The target is a DUF465 domain-containing protein: MNDYINRYQRQYKNALKTYEKLEKVKAEIDFKLKSNPVCSHLHKDLRTVNLDIKITLNEIEHIESHIHQHES

The starting binder is a nanobody: EVQLVESGGGLVQPGGSLTLSCAASGSISRFYRLAWYRQAPGKKRELVAEITLRGFTKYMDSVKGRFTISRDNAKNSVYLQMNSLRAEDTAVYYCAAINYGSGDEEEIHWGQGTLVTVSS

Computed backbone of the complex, before any changes:
């Protein structure tokens, strides 16, 4: 039982660290787009990172529902 | 680099209500936990309420049913609605934003605090 919860907590931590990295990458792209708003490479990169963020957020939501069922 | 500024504290009678606000200087969407802590004189700072990235909430037992934490990512703000206030709720309330740093340890970003005094 405790090993089950510990595995979910580790997956949670890893997913959160991935999300934080992706948000930092997104912030860098958004900053570059301010000075170069029509750059096709930056827009392609932005679409890619937004997709990765969405996937990671879905994973986080799934994990949170397992960890926090008793509290919510 | 994020800066947190609390407001809404003050003097209130027992049974009264206050809404605390916490404004961030930047995006709060990346913080996996946002929280309110409080510290009464001579006591350790204690967790009052927290809200996760996806909206799950947790409260200390003594405030359940009276306090509600919420977040508004569009306004980069965190709120604590405090109802049915009691003398024991008197404390400096701190907003906190929590992320993981470069290692496995949590990084906690603190506001400066806002004083709530509940007196008869």
């Amino acid at each position: 039982m405790n090993d089950y919860i510990n595995r979910y907590q580790r997956q949670y931590k890893n997913a959160l660290k991935t999300y934080e990295k992706l948000e930092k990458v997104k912030a860098e792209i958004d900053f570059k787009l301010k000075s170069n708003p029509v750059c096709s490479h930056l827009h392609k990169d932005l679409r890619t990172v937004n997709l990765d963020i969405k996937i990671t957020l879905n994973e986080i939501e799934h994990i949170e529902s397992h960890i926090h069922q008793h509290e919510s | 680099e994020v800066q947190l500024v609390e407001s809404g504290g003050g003097l209130v009678q027992p049974g009264g209500s206050l809404t605390l606000s916490c404004a961030a200087s930047g995006s709060i969407s990346r913080f996996y936990r946002l929280a309110w802590y409080r510290q009464a004189p001579g006591k350790k700072r204690e967790l009052v309420a927290e809200i996760t990235l996806r909206g799950f909430t947790k409260y200390m037992d003594s405030v359940k049913g009276r306090f509600t934490i919420s977040r508004d990512n569009a306004k980069n703000s965190v709120y604590l609605q405090m109802n049915s206030l009691r003398a024991e709720d008197t404390a400096v309330y701190y907003c906190a934003a929590i992320n993981y740093g470069s290692g496995d340890e949590e990084e906690i970003h603190w506001g400066q605090g806002t004083l709530v005094t509940v007196s008869s």

The site is helical, mixing the target's Y12, L16, Y19 and I60 with basic K13 and K17 and several glutamates, including E23, E61, E64 and E71. Numbering runs sequentially along each chain, without an antibody scheme, and every swap is in the binder. All structures and outcomes here are predicted by a model, not measured. Each step is compared with the parent, the best design so far.

## Step 1: Y100->R

Q: The starting binder has no reliable pose, so its CDR3 residue Y100 has no known partners. What happens to binding with Y100->R?

A: Binding probably deteriorates, and the swap is dropped. The pose remains uncertain, so contacts cannot tell us why.

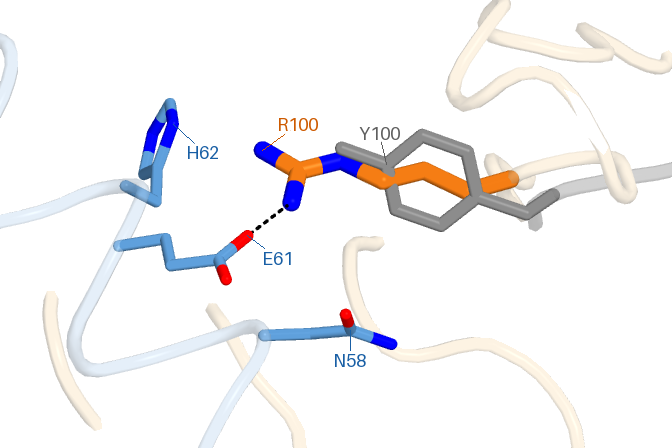
Y100->R is shown with the old binder laid onto the new pose, the old side chain gray, the new one orange and target N58, E61 and H62 blue. Each close-up shows one of several predicted models, with close polar atoms joined by dashes; the text goes by what most predictions agree on, which may be fewer bonds.

## Step 2: N99->Q

Q: Neighbouring N99 has no assignable contacts either. How does N99->Q alter recognition of the target?

A: Predicted recognition is about the same, so the parent stays. Lengthening the amide side chain still leaves the pose unsettled.

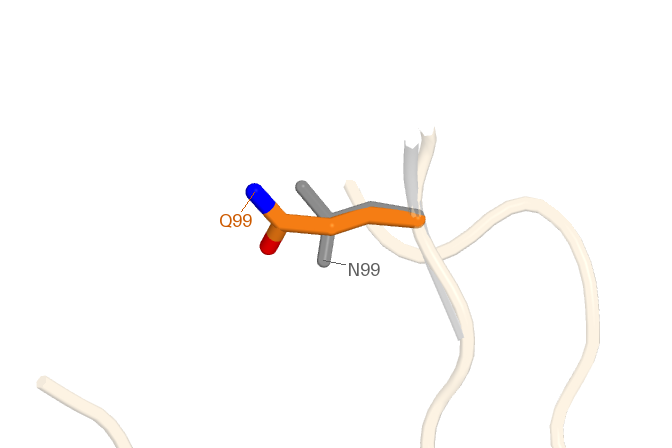
N99->Q is shown with the old binder laid onto the new pose and no target residue close enough to draw.

## Step 3: T52->R

Q: T52 sits in CDR2, likewise without defined partners. Is binding impaired by T52->R?

A: Not at all; predicted binding is enhanced, and this becomes the parent. A credible pose appears, with R52 hydrogen-bonding to target Y12 and resting against target E64. Arginine plausibly offers reach that threonine lacks, along with a charge suited to this acidic patch.

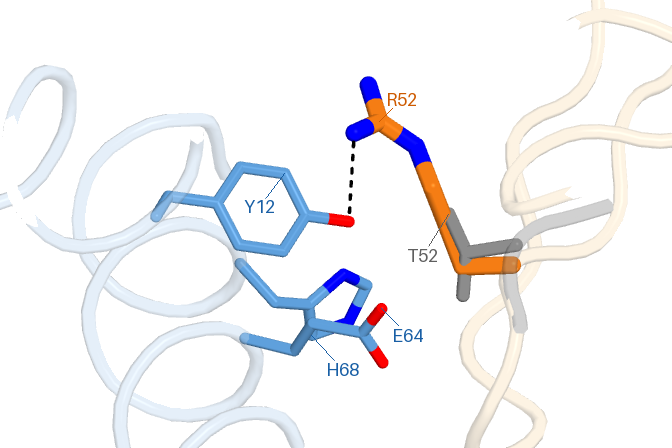
T52->R is shown with target Y12, E64 and H68.

## Step 4: Y32->I

Q: In CDR1, Y32 lies against target Y12 and L16. Should Y32->I be avoided?

A: Yes, predicted binding drops sharply, and we discard the swap. The binder can no longer be placed reliably. Hydrophobicity alone seems insufficient here; isoleucine's branched shape may fit poorly or disturb the loop.

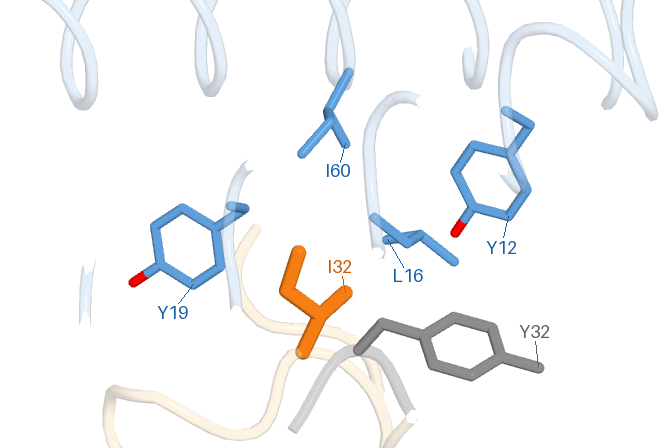
Y32->I is shown with target Y12, L16, Y19 and I60.

## Step 5: Y32->M and L53->V

Q: Y32 touches target Y12 and L16, while L53 in CDR2 touches target Y19. Would you expect Y32->M with L53->V to loosen the binder's hold?

A: Yes, the modelled hold loosens, and neither swap is kept. The pose becomes uncertain. Flexible methionine may settle poorly, or the shorter valine may miss target Y19, but we cannot separate their effects.

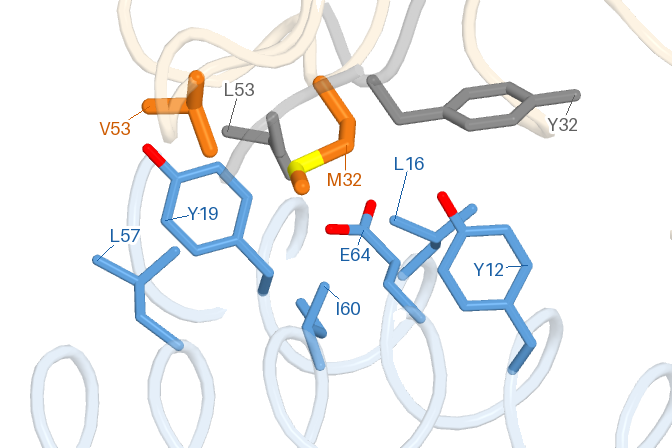
Y32->M and L53->V are shown with target Y12, L16, Y19, L57, I60 and E64.

## Step 6: Y100->I

Q: Y100 now lies along target K13, L16 and K17, with a backbone hydrogen bond to target E20. What happens to binding with Y100->I?

A: Binding probably stays level, and the parent stands. I100 still touches target L16 and K17. Binder R30 gains a salt bridge to target E20 and contact with target E23, while binder R52 and R54 lose packing against target E64, and R54 against target I60 too. Gains and losses may cancel.

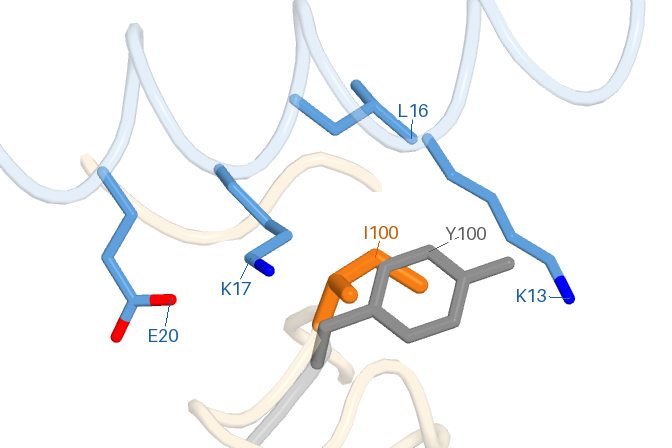
Y100->I is shown with target K13, L16, K17 and E20.

## Step 7: S29->K

Q: S29 in CDR1 makes a backbone hydrogen bond with target Y19. How does S29->K alter recognition?

A: Predicted recognition improves, and the swap is carried forward. K29 only grazes target Y19 and E23, but binder R52 gains a salt bridge to target E71. Against that, binder E50 nears the like-charged target E71, Y100 loses target K17 and E20, and binder D104 loses its salt bridge to target K13. Positive charge near target E23 may help, though these mixed changes offer no clear explanation.

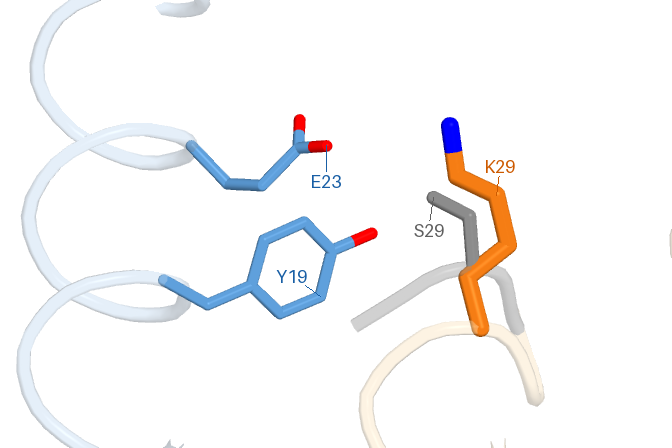
S29->K is shown with target Y19 and E23.

## Step 8: Y100->S

Q: In this parent, Y100 rests on target K13 and L16. Is binding impaired by Y100->S?

A: Yes, predicted binding is severely impaired, so tyrosine stays. No dependable pose remains. Serine is probably too small and polar to cover the target's leucine and the hydrocarbon stem of its lysine.

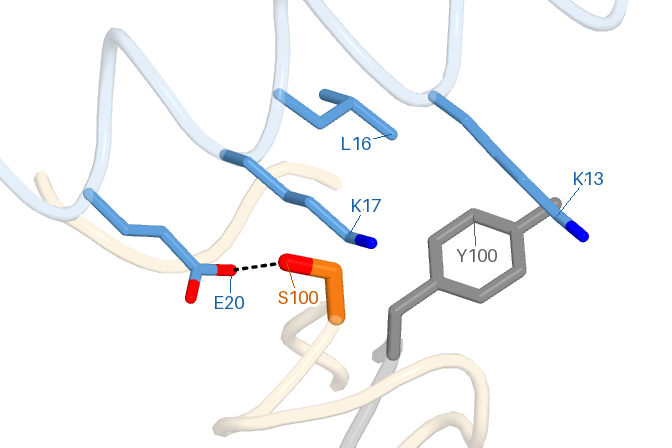
Y100->S is shown with target K13, L16, K17 and E20.

## Step 9: R30->S

Q: R30 in CDR1 makes no consistent contact with the target. Should R30->S be avoided?

A: No, it boosts predicted binding and joins the parent. S30 settles against target Y19, and binder K29 now forms a salt bridge with target E23. Removing a bulky, positive neighbour may free the lysine to find its partner.

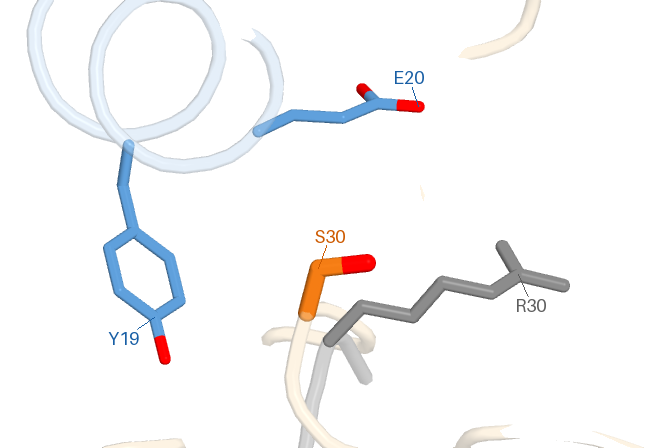
R30->S is shown with target Y19 and E20.

## Step 10: R52->S

Q: R52 hydrogen-bonds to target Y12, leans on target E64 and pairs with target E71. Would you expect R52->S to loosen the hold?

A: Yes, the computed hold loosens, so arginine stays. S52 hydrogen-bonds to target E64, and binder D104 regains its salt bridge to target K13. These apparently cannot replace arginine's links to target Y12 and E71.

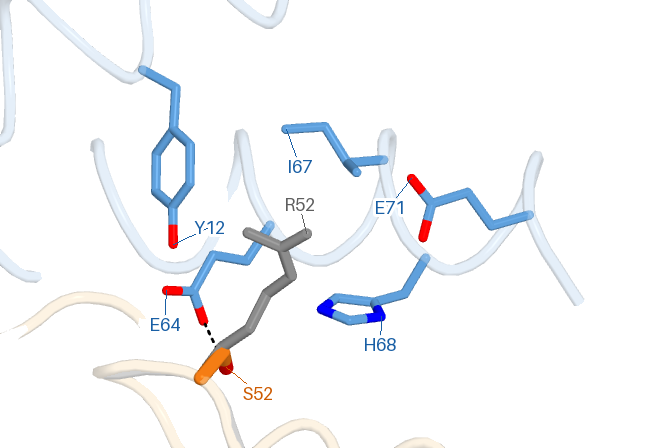
R52->S is shown with target Y12, E64, I67, H68 and E71.

## Step 11: D104->E

Q: D104 in CDR3 touches target K13 and forms a salt bridge with target K17. What happens when the binder carries D104->E?

A: Binding probably stays level, and the swap is not kept. E104 moves the salt bridge to target K13 and adds a backbone hydrogen bond there. Binder L53 gains target I60, while binder S30 loses target Y19. Exchanging one lysine partner for another looks like an even trade.

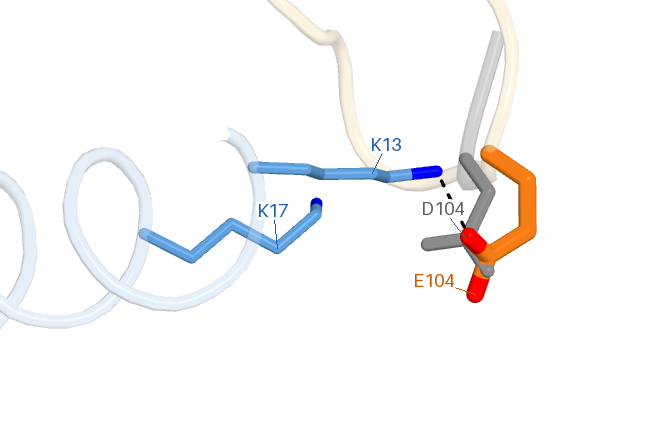
D104->E is shown with target K13 and K17.

## Step 12: S102->I

Q: S102 in CDR3 only brushes target K17. How does S102->I alter recognition?

A: Predicted recognition is essentially unchanged, and the parent remains. I102 also just skims target K17, so its added hydrophobic surface probably finds little to cover.

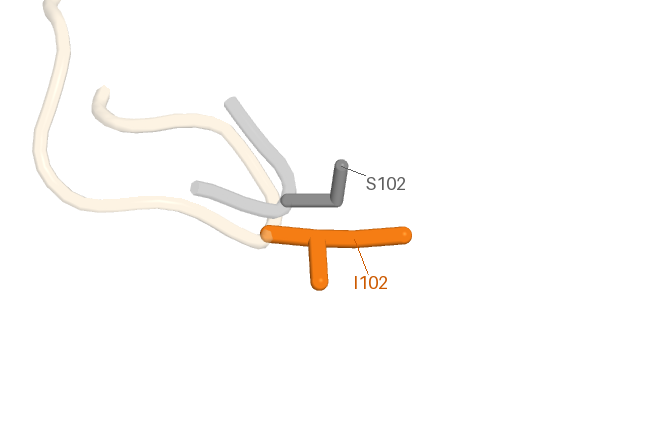
S102->I is shown with no target residue near enough to draw.

## Step 13: N99->R and S102->D

Q: N99 has no lasting target contact, and S102 hardly reaches target K17. Is binding impaired by N99->R with S102->D?

A: No, predicted binding is preserved, though neither swap is adopted. R99 finds no stable partner, and D102 merely grazes target K17. Binder L53 gains target I60 as binder S30 loses target Y19. Both new charges seem too peripheral to matter.

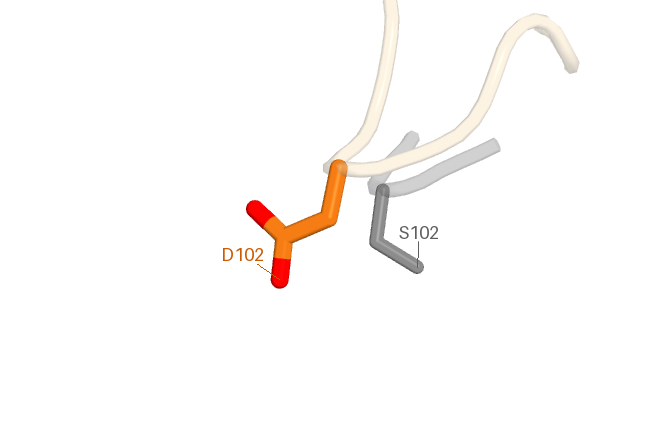
S102->D is shown with no target residue within drawing range.

## Step 14: L53->W

Q: L53 sits against target Y19 and makes a backbone hydrogen bond with target E64. Should L53->W be avoided?

A: Yes, predicted binding falls steeply, and leucine stays. The model no longer settles on a pose. Tryptophan's large ring system may crowd this spot and push CDR2 away.

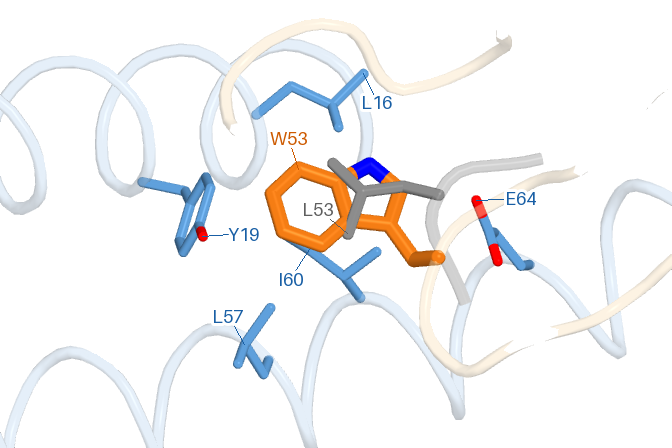
L53->W is shown with target L16, Y19, L57, I60 and E64.

## Step 15: R52->S and Y100->Q

Q: R52 engages target Y12, E64 and E71, while Y100 covers target K13 and L16. Would you expect R52->S with Y100->Q to loosen the hold?

A: Yes, the predicted hold loosens greatly, and both are dropped. No trustworthy pose survives. R52->S alone costs less in the same parent, so glutamine appears to add damage, perhaps because its polar amide suits target L16 poorly.

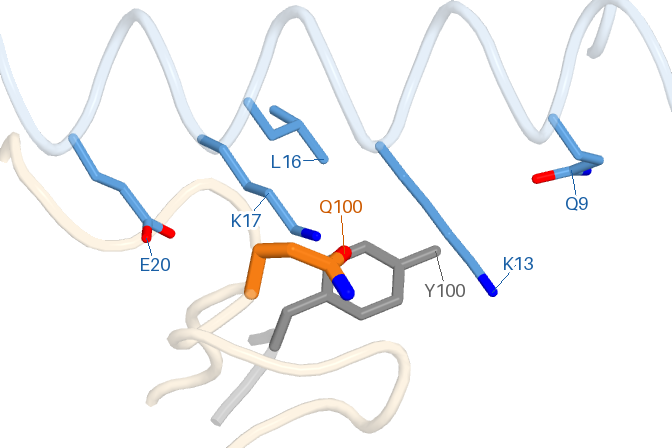
Y100->Q is shown with target Q9, K13, L16, K17 and E20.

## Step 16: R52->I

Q: R52 still links target Y12, E64 and E71. What happens to binding with R52->I?

A: Binding probably deteriorates badly, and the parent stands. The binder's placement is again uncertain. Isoleucine's side chain offers neither charge nor hydrogen bonding, which may explain why it fares worse than serine among these glutamates.

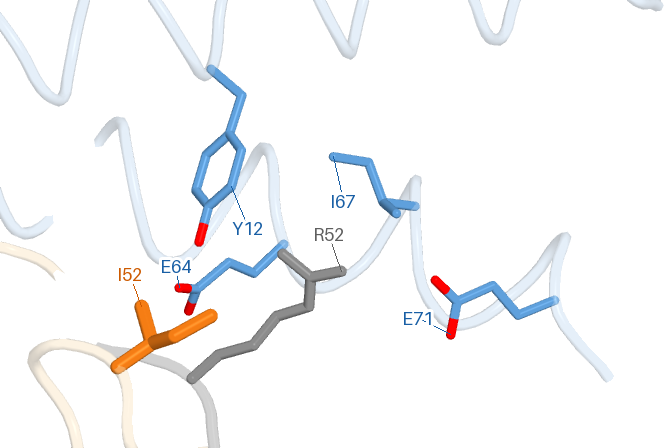
R52->I is shown with target Y12, E64, I67 and E71.

## Step 17: Y32->P and F56->Y

Q: Y32 contacts target Y12 and L16, and F56 in CDR2 lies across target E64, S65 and H68. How do Y32->P and F56->Y together alter recognition?

A: Predicted recognition improves, and both are kept. P32 retains target Y12 and L16, Y56 adds target E61 to the old ring's contacts, and binder D104 gains a backbone hydrogen bond with target K13. Proline may steady CDR1, and tyrosine's hydroxyl may suit the polar surface, but neither swap can be credited alone.

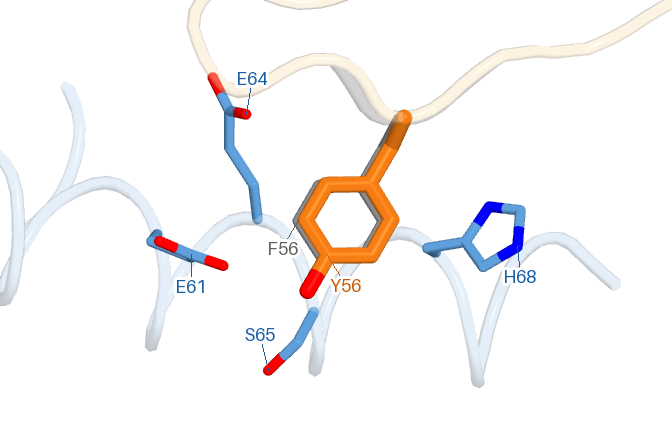
F56->Y is shown with target E61, E64, S65 and H68.

## What this target wants

The best design carries S29->K, R30->S, Y32->P, T52->R and F56->Y. It has a confidently modelled interface and is predicted to bind far better than the start.

Its sequence is: EVQLVESGGGLVQPGGSLTLSCAASGSIKSFPRLAWYRQAPGKKRELVAEIRLRGYTKYMDSVKGRFTISRDNAKNSVYLQMNSLRAEDTAVYYCAAINYGSGDEEEIHWGQGTLVTVSS

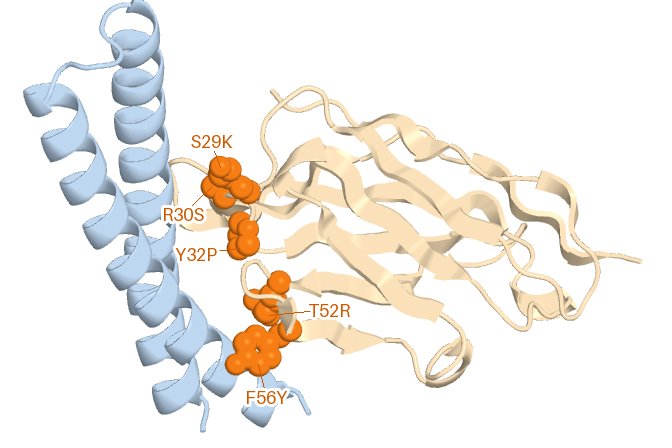
The final complex shows the target in pale blue, the binder in pale orange and the side chains changed from the start as orange spheres.

The predictions favor a CDR2 that meets the target's glutamates with positive charge. Arginine at binder position 52 has the clearest support, linking target Y12, E64 and E71. Binder R54, never swapped, pairs with target E61 and lies along target L57 and I60. Beside them, the models favor a moderately sized leucine at 53 against target Y19, and place an aromatic ring at 56 across target E64, S65 and H68.

In CDR1, they favor lysine at 29 for target E23 and a small serine at 30 against target Y19. Position 32 covers target Y12 and L16 with tyrosine or, alongside binder Y56, proline. In CDR3, they favor tyrosine or isoleucine at 100 against target L16, accept either acid at 104 near the target's lysines, and respond little to the swaps tried at 99 and 102.

The predictions argue against serine or isoleucine at binder position 52, tryptophan at 53, isoleucine at 32, methionine at 32 paired with valine at 53, and serine, arginine or probably glutamine at 100.